Researcher: The target is a bacterial pyridoxamine 5'-phosphate oxidase N-terminal domain-containing protein.

Target sequence: MHERPDDLAALQQTIDESFRTAGSHLQEIATPDRRPDAAEVAERLTGMRLLVLATSTRDGRPINGPVDGIFYRGRFHFGSSADSLRYRHLTERPAVSATHLPDESFAVTVHGDAEFIDIDADEHAEFRQTLLGIYLPLYGEQWAEMLDTGVWYARINPRKMFTFAMTDLG

Starting binder: HESEEIKKLRREFVRIFLRRFRRRKRRKGKKGKDDGDDPAYPFFLFFAFRFGLDLNSEKILESLAEFVFNKFVGSDSFFSFDDD

This is the structural model for those sequences.
Amino acid sequence: MHERPDDLAALQQTIDESFRTAGSHLQEIATPDRRPDAAEVAERLTGMRLLVLATSTRDGRPINGPVDGIFYRGRFHFGSSADSLRYRHLTERPAVSATHLPDESFAVTVHGDAEFIDIDADEHAEFRQTLLGIYLPLYGEQWAEMLDTGVWYARINPRKMFTFAMTDLG
Amino acid sequence: HESEEIKKLRREFVRIFLRRFRRRKRRKGKKGKDDGDDPAYPFFLFFAFRFGLDLNSEKILESLAEFVFNKFVGSDSFFSFDDD
């Protein structure tokens, strides 16, 4: 995982505030012992994690689909073609919701806003190297060439983040 | 260090794979037994879906077929695919 102490502190604050403002019903279901802390969340999200990501049409209908989620420095990142419906939605309406739900024992949900980033810019060079470290061992250098076909990256700036884990399921 | 023989194998694989992909696309809508045992084809489609890639783009198809080569084809064994 690539999170620094300050990233984990900010992530923890977001999780805690999200649960605090969610109301008593959710707090009674997702008790503190079922909320993995920021460090455990970041560790479990290392590498590529499939996300179901939702965007909206102009008239507010939700549309969702799978993306490759890369959790980096406390935020989910994902790549999408500029020709995709998801990309078009987010250029007009940045509000996004995404869930990682690998099984019944772990879930992470984020509600926030997508921010497009230029992974070729110097300020994102470390993230670009993280992408290469994940994908090149699996697919070779041709993966990086695919990015030149018009794939753009975005990250989710969280407004809310909810976490859940069942410790007794093993 | 990738050899010229590996580069030639990749180009031949890409040509054959895309020819098969186009045949399968033409057979869309026909009821018939799928060749079903090729894990590269579902991987190819689902990868494109996750990135929102346009499968009508020749450059995208070529890049994806190269991914398939790198993931599923390591040596000369695939090259006997249609010759055996």
């Amino acid at each position: 995982m690539h999170e620094r102490p300050d990233d984990l502190a900010a992530l923890q604050q977001t999780i805690d505030e999200s649960f605090r403002t969610a109301g008593s019903h959710l707090q009674e279901i997702a008790t503190p012992d079922r909320r993995p802390d920021a460090a455990e969340v970041a560790e479990r999200l290392t590498g590529m994690r499939l996300l179901v990501l939702a965007t909206s049409t102009r008239d507010g209908r939700p549309i969702n689909g799978p993306v490759d989620g890369i959790f980096y420095r406390g935020r989910f990142h994902f790549g999408s073609s500029a020709d995709s419906l998801r990309y078009r939605h987010l250029t007009e309406r940045p509000a996004v919701s995404a869930t990682h739900l690998p099984d019944e024992s772990f879930a992470v949900t984020v509600h926030g806003d997508a921010e497009f980033i230029d992974i070729d810019a110097d300020e994102h060079a470390e993230f670009r190297q993280t992408l290469l470290g994940i994908y090149l061992p699996l697919y070779g250098e041709q993966w990086a060439e695919m990015l030149d076909t018009g794939v753009w990256y975005a990250r989710i700036n969280p407004r809310k983040m909810f976490t859940f884990a069942m410790t007794d399921l093993g | 260090h990738e050899s010229e023989e590996i580069k030639k194998l990749r180009r031949e694989f890409v040509r054959i794979f895309l020819r098969r992909f186009r045949r399968r696309k033409r057979r869309k809508g026909k009821k018939g037994k799928d060749d079903g045992d090729d894990p590269a084809y579902p991987f190819f489609l689902f990868f494109a879906f996750r990135f929102g890639l346009d499968l009508n783009s020749e450059k995208i198809l070529e890049s994806l077929a190269e991914f398939v080569f790198n993931k599923f084809v390591g040596s000369d064994s695939f090259f006997s695919f249609d010759d055996d």

Modeller: Every verdict on binding here, like every structure, is computed rather than measured.

Researcher: Binder Phe67, in helix 3, rests against target Gln142, Trp143 and Met146. What does F67Y do?

Modeller: It is predicted to destabilize the complex. The mutant cannot be placed reliably, so its contacts are unknown, but burying a hydroxyl here may be costly.

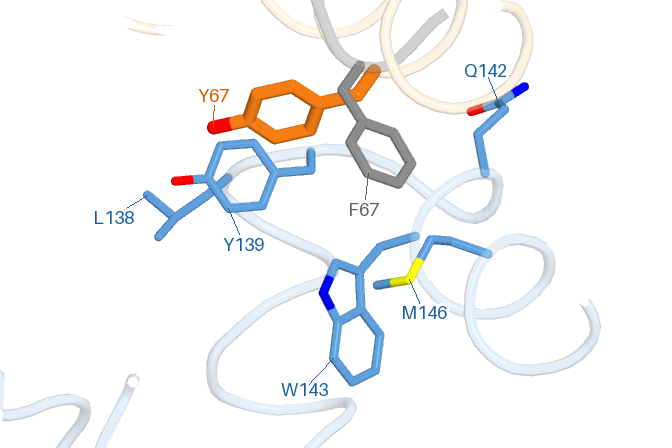
F67Y overlaid on the earlier pose, old side chain gray and new orange, with target Tyr139, Trp143 and Met146 in blue. Throughout, dashed lines are the polar contacts of just the one model drawn; some don't hold up in repeat predictions, and the text doesn't count them.

Researcher: Binder Phe47 touches target Tyr139 and Met146, and binder loop residue Leu53 also meets Met146. What about F47L with L53H?

Modeller: Together they are predicted to destabilize the complex. No dependable pose emerges; either substitution might weaken the hydrophobic cover over target Met146.

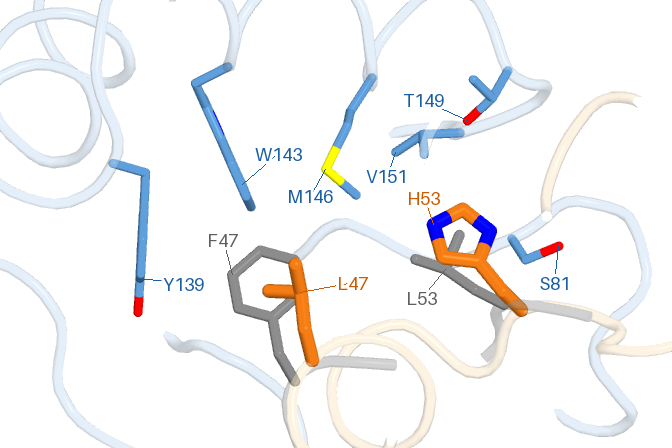
F47L and L53H beside target Tyr139, Trp143 and Met146.

Researcher: In helix 3, binder Ser63 only grazes target Met146 and Thr149. How does S63I fare?

Modeller: It is predicted to stabilize the complex greatly and becomes the current lead. Isoleucine settles against target Glu145 and Met146, probably filling space that the small, polar serine leaves open.

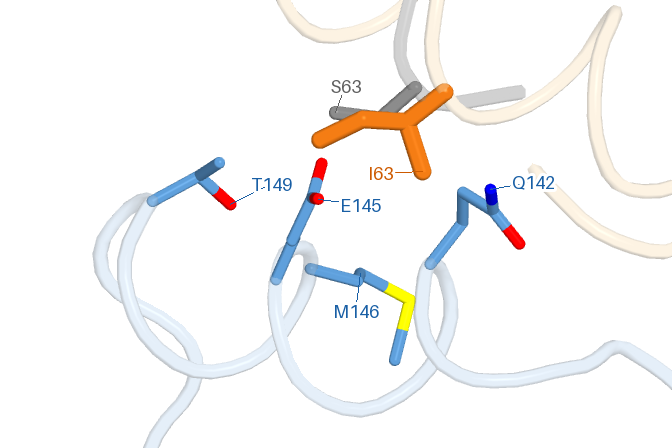
S63I with target Glu145, Met146 and Thr149.

Researcher: And F49L, where binder Phe49 in helix 2 lies against target Pro66?

Modeller: Predicted stability is about the same, so the current lead stays. Leucine keeps that contact, and its backbone hydrogen-bonds to target Arg86. An aromatic ring seems unnecessary here.

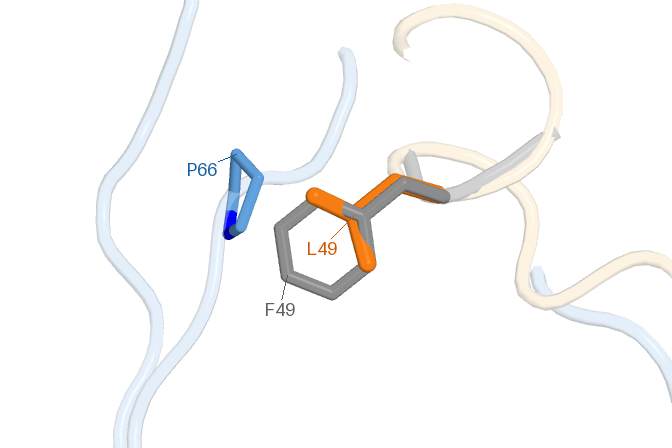
F49L beside target Pro66.

Researcher: Binder Arg50 touches target Pro66, forms a salt bridge with target Asp68 and hydrogen-bonds through its backbone to target Arg86. What happens with R50H?

Modeller: The prediction is a strongly destabilized complex, with no trustworthy pose. Histidine, shorter and mostly uncharged, probably cannot replace the salt bridge.

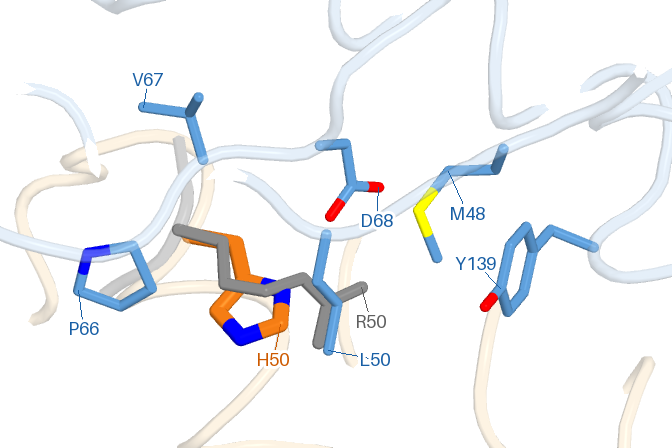
R50H with target Leu50, Pro66 and Asp68.

Researcher: Binder Ile63 meets target Glu145 and Met146, while binder Asn70 hydrogen-bonds to target Gln142 and the Tyr139 backbone. What about I63S plus N70K?

Modeller: This mutant is predicted to destabilize the complex severely, and its placement is uncertain. Undoing the earlier isoleucine gain could be explanation enough, so lysine's own effect is unclear.

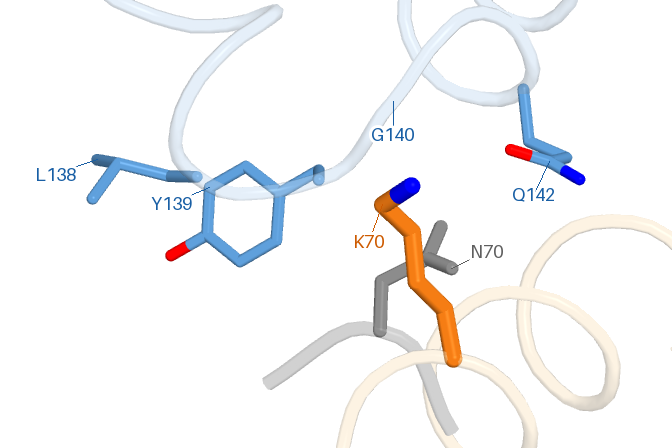
N70K near target Tyr139, Gly140 and Gln142.

Researcher: In the current lead, Phe67 contacts target Tyr139, Gln142, Trp143 and Met146. What does F67M bring?

Modeller: A predicted stabilization, making this the current lead. Methionine keeps those neighbours, and its flexible chain may fit them better than a rigid ring. Elsewhere, binder Lys71 reaches target Tyr139, though binder Glu66 approaches the like-charged target Glu145.

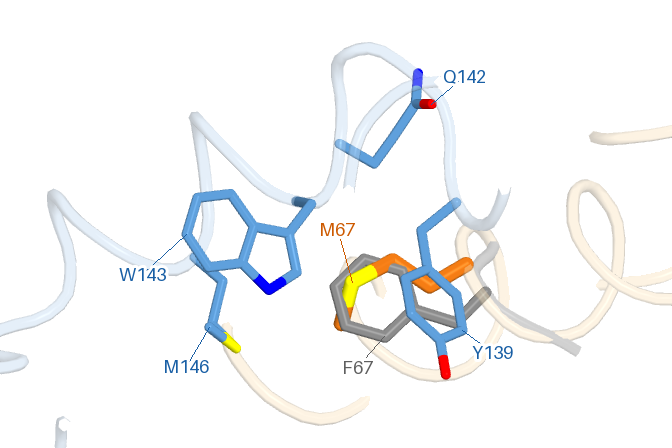
F67M among target Tyr139, Gln142, Trp143 and Met146.

Researcher: Binder Phe43, in helix 2, leans on target Tyr139. How about F43N?

Modeller: Modelled stability hardly moves, and the substitution is not kept. Asparagine only brushes Tyr139, while binder Phe47, Arg50 and Phe51 gain packing with target Trp143, Asp68 and Val151 respectively, perhaps compensating.

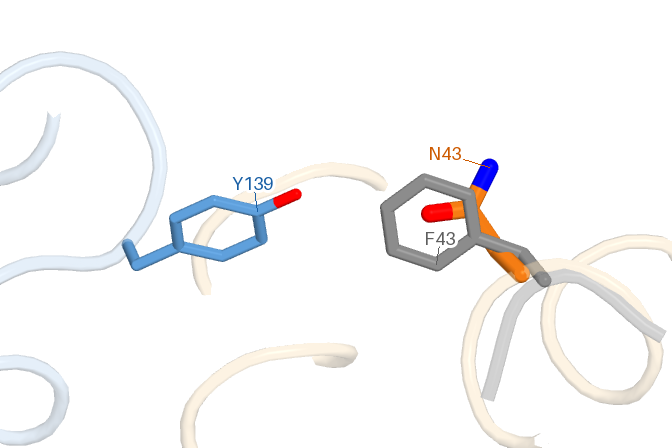
F43N beside target Tyr139.

Researcher: Binder Met67 sits among target Tyr139, Gln142, Trp143 and Met146. What does M67L do?

Modeller: The complex is predicted to be about as stable, so methionine stays. Leucine loses Met146 but keeps the others, suggesting that either non-aromatic hydrophobic chain suits this site.

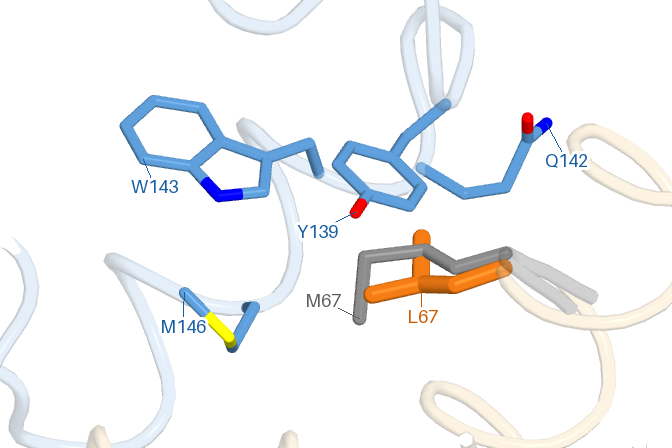
M67L among target Tyr139, Gln142, Trp143 and Met146.

Researcher: Binder Phe47 covers target Tyr139 and Met146, and binder Phe49 meets target Pro66. What about F47P with F49V?

Modeller: The pair is predicted to destabilize the complex. Valine still touches Pro66, but proline retains only Tyr139, and binder Phe43 and Phe46 lose their packing. Proline may distort helix 2, although the two effects cannot be separated.

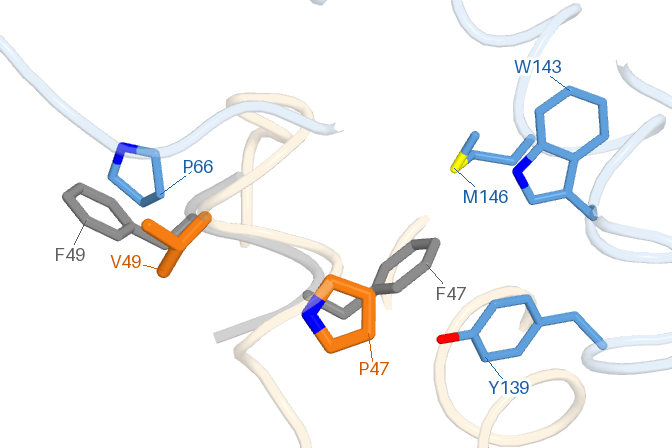
F47P and F49V with target Pro66, Tyr139 and Met146.

Researcher: Binder Arg50 pairs with target Asp68. Binder Phe51 nestles among target Asp68, Gly79, Tyr135 and Met146, with a backbone hydrogen bond to Ser81. How does R50V plus F51L fare?

Modeller: A large destabilization is predicted, without a reliable pose. Valine cannot form the salt bridge, and leucine may underfill the ring's pocket; either could contribute.

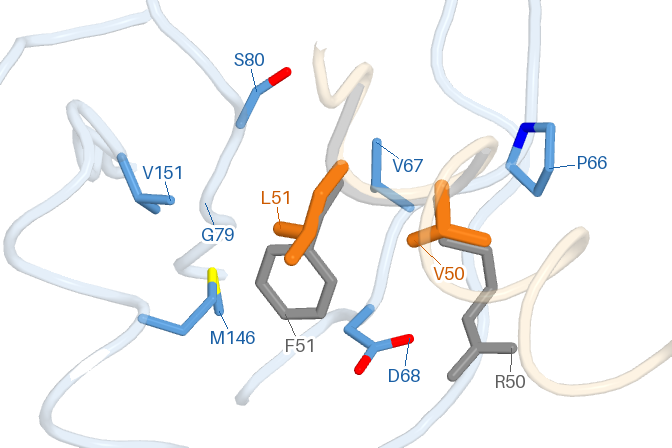
R50V and F51L with target Asp68, Gly79 and Met146.

Researcher: Binder Phe43 touches target Tyr139, and binder Glu66 lies against target Gln142, near Glu145. What about F43E with E66A?

Modeller: They are predicted to stabilize the complex, and both enter the current lead. Binder Glu43 hydrogen-bonds to Tyr139, while Ala66 keeps the Gln142 contact without putting a negative charge beside Glu145. Helix 2 also gains packing with target Trp143, Asp68 and Val151. The new bond, reduced repulsion or added packing could each help; neither substitution can be credited alone.

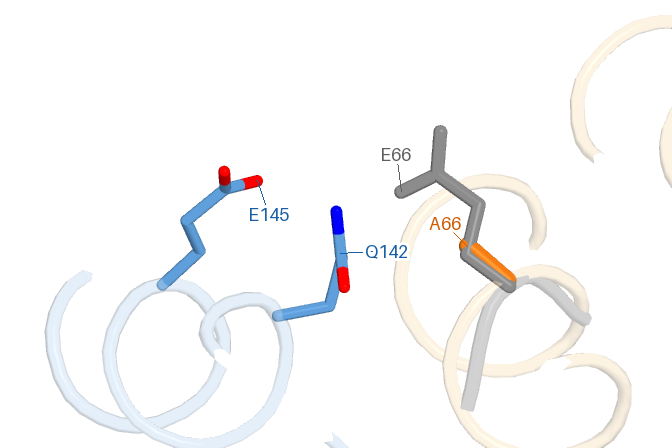
E66A beside target Gln142 and Glu145.

Researcher: Binder Ile6, in helix 1, has no lasting target contact. What does I6T do?

Modeller: Predicted stability is essentially unchanged, and isoleucine stays. Threonine is similarly unengaged, which probably explains it.

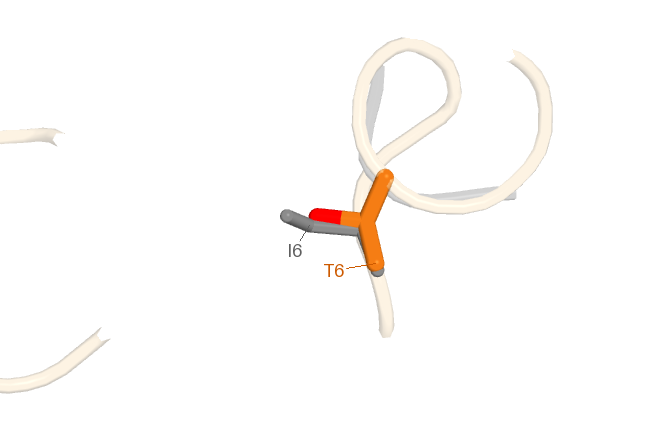
I6T, with no target residue close enough to show.

Researcher: Binder Ile63 now touches target Gln142, Glu145 and Met146. And I63F?

Modeller: That is predicted to destabilize the complex. Phenylalanine trades Gln142 for target Thr149, which binder Lys59 also reaches. The site seems to favor isoleucine's intermediate size and branched shape over serine or a bulky ring.

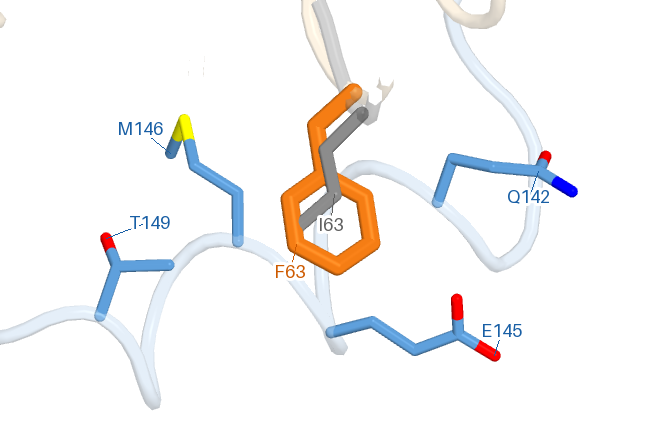
I63F with target Gln142, Glu145, Met146 and Thr149.

Researcher: Binder Arg10, in helix 1, meets target Gln142, and binder Phe47 spans target Tyr139, Trp143 and Met146. What about R10H with F47T?

Modeller: Destabilization is predicted. Histidine only skims Gln142, threonine scarcely reaches Tyr139, and binder Phe51 loses target Val151. Lost aromatic packing is a plausible cause, though R10H may contribute.

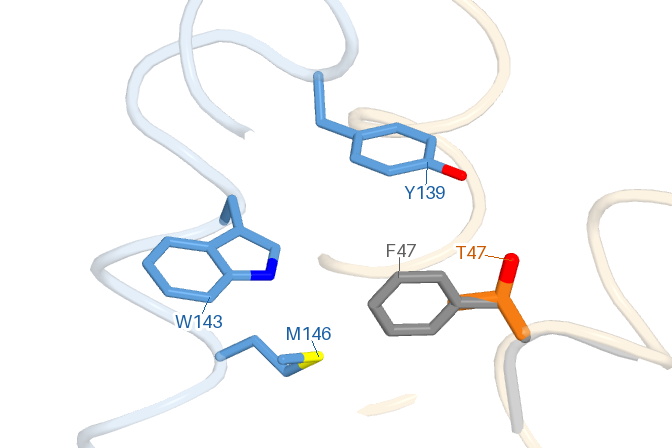
F47T beside target Tyr139, Trp143 and Met146.

Researcher: Binder Gly36 sits in a loop without consistent target contact. How does G36P fare?

Modeller: It is predicted to be about neutral and is not kept. Proline makes no regular contact either, so stiffness here seems unimportant.

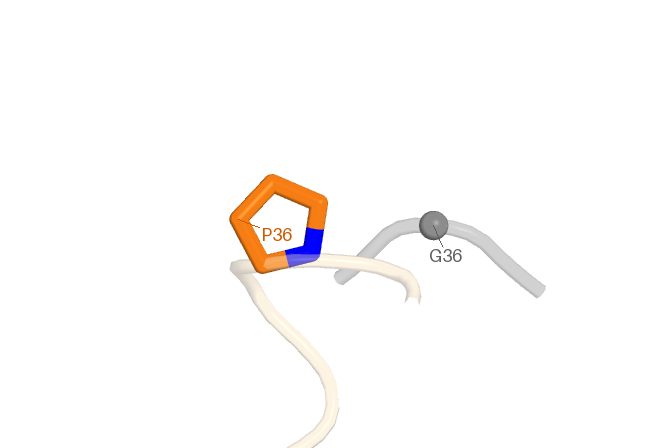
G36P, with the old binder overlaid on the new pose and no target residue nearby.

Researcher: What about S75E, at another binder loop position with no persistent target contact?

Modeller: The modelled complex is about equally stable, so serine stays. Glutamate finds no steady partner, probably leaving its charge with little influence.

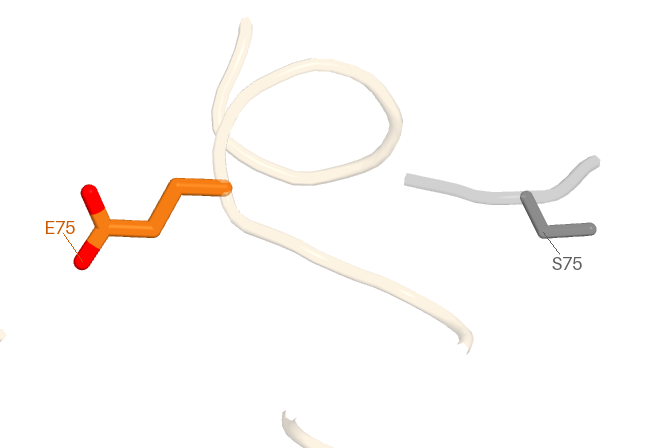
S75E, with the old binder overlaid on the new pose and no target residue nearby.

Researcher: Binder Arg50 has its salt bridge to target Asp68, along with contacts to target Pro66 and Arg86. What does R50E do?

Modeller: It is predicted to destabilize the complex sharply. Glutamate still touches Pro66 but puts negative charge beside Asp68, and binder Phe51 loses target Tyr135. Attraction has probably become repulsion.

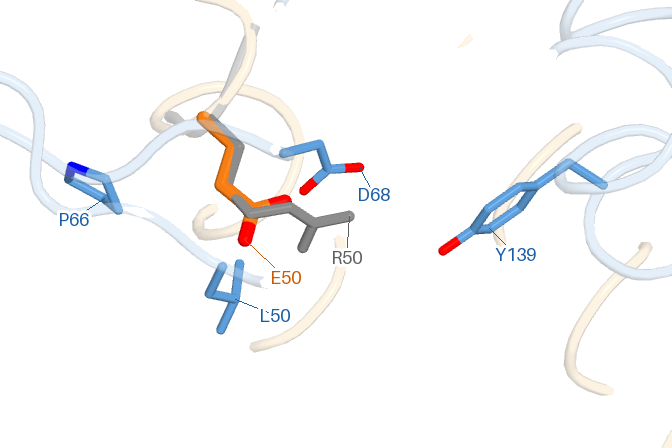
R50E with target Leu50, Pro66 and Asp68.

Researcher: Which design is best overall?

Modeller: The one carrying F43E, S63I, E66A and F67M, predicted to form a far more stable complex than the starting binder, with a confidently modelled interface.

Final binder: HESEEIKKLRREFVRIFLRRFRRRKRRKGKKGKDDGDDPAYPEFLFFAFRFGLDLNSEKILEILAAMVFNKFVGSDSFFSFDDD

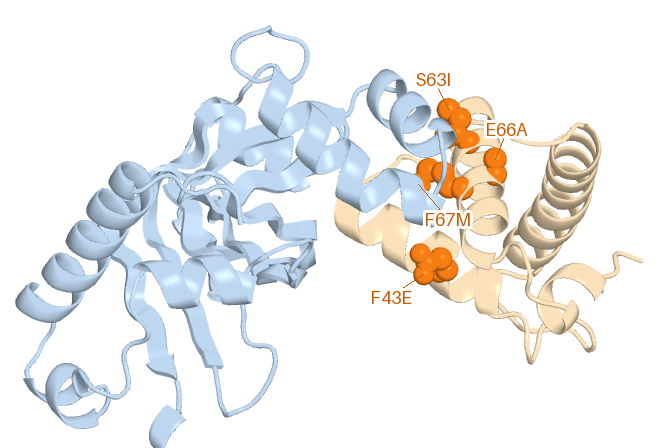
The final complex, target pale blue and binder pale orange, with changed side chains as orange spheres.

Researcher: What does this target want from a binder?

Modeller: The predictions favor arginine at binder position 50, facing target Asp68, and hydrophobic cover around target Tyr139, Trp143 and Met146. That means isoleucine at binder position 63, methionine or leucine at 67, and probably phenylalanine at 47 and 51, with hydrogen-bonding Asn70 alongside. Positions 47, 51 and 70 are less certain because they change only in paired substitutions. Binder Glu43 and Ala66 are favored together, and position 49 accepts phenylalanine or leucine.

The predictions argue against removing or reversing the binder's charge at 50, placing serine or phenylalanine at 63, using tyrosine at 67 and, more tentatively, shrinking the side chain at 47.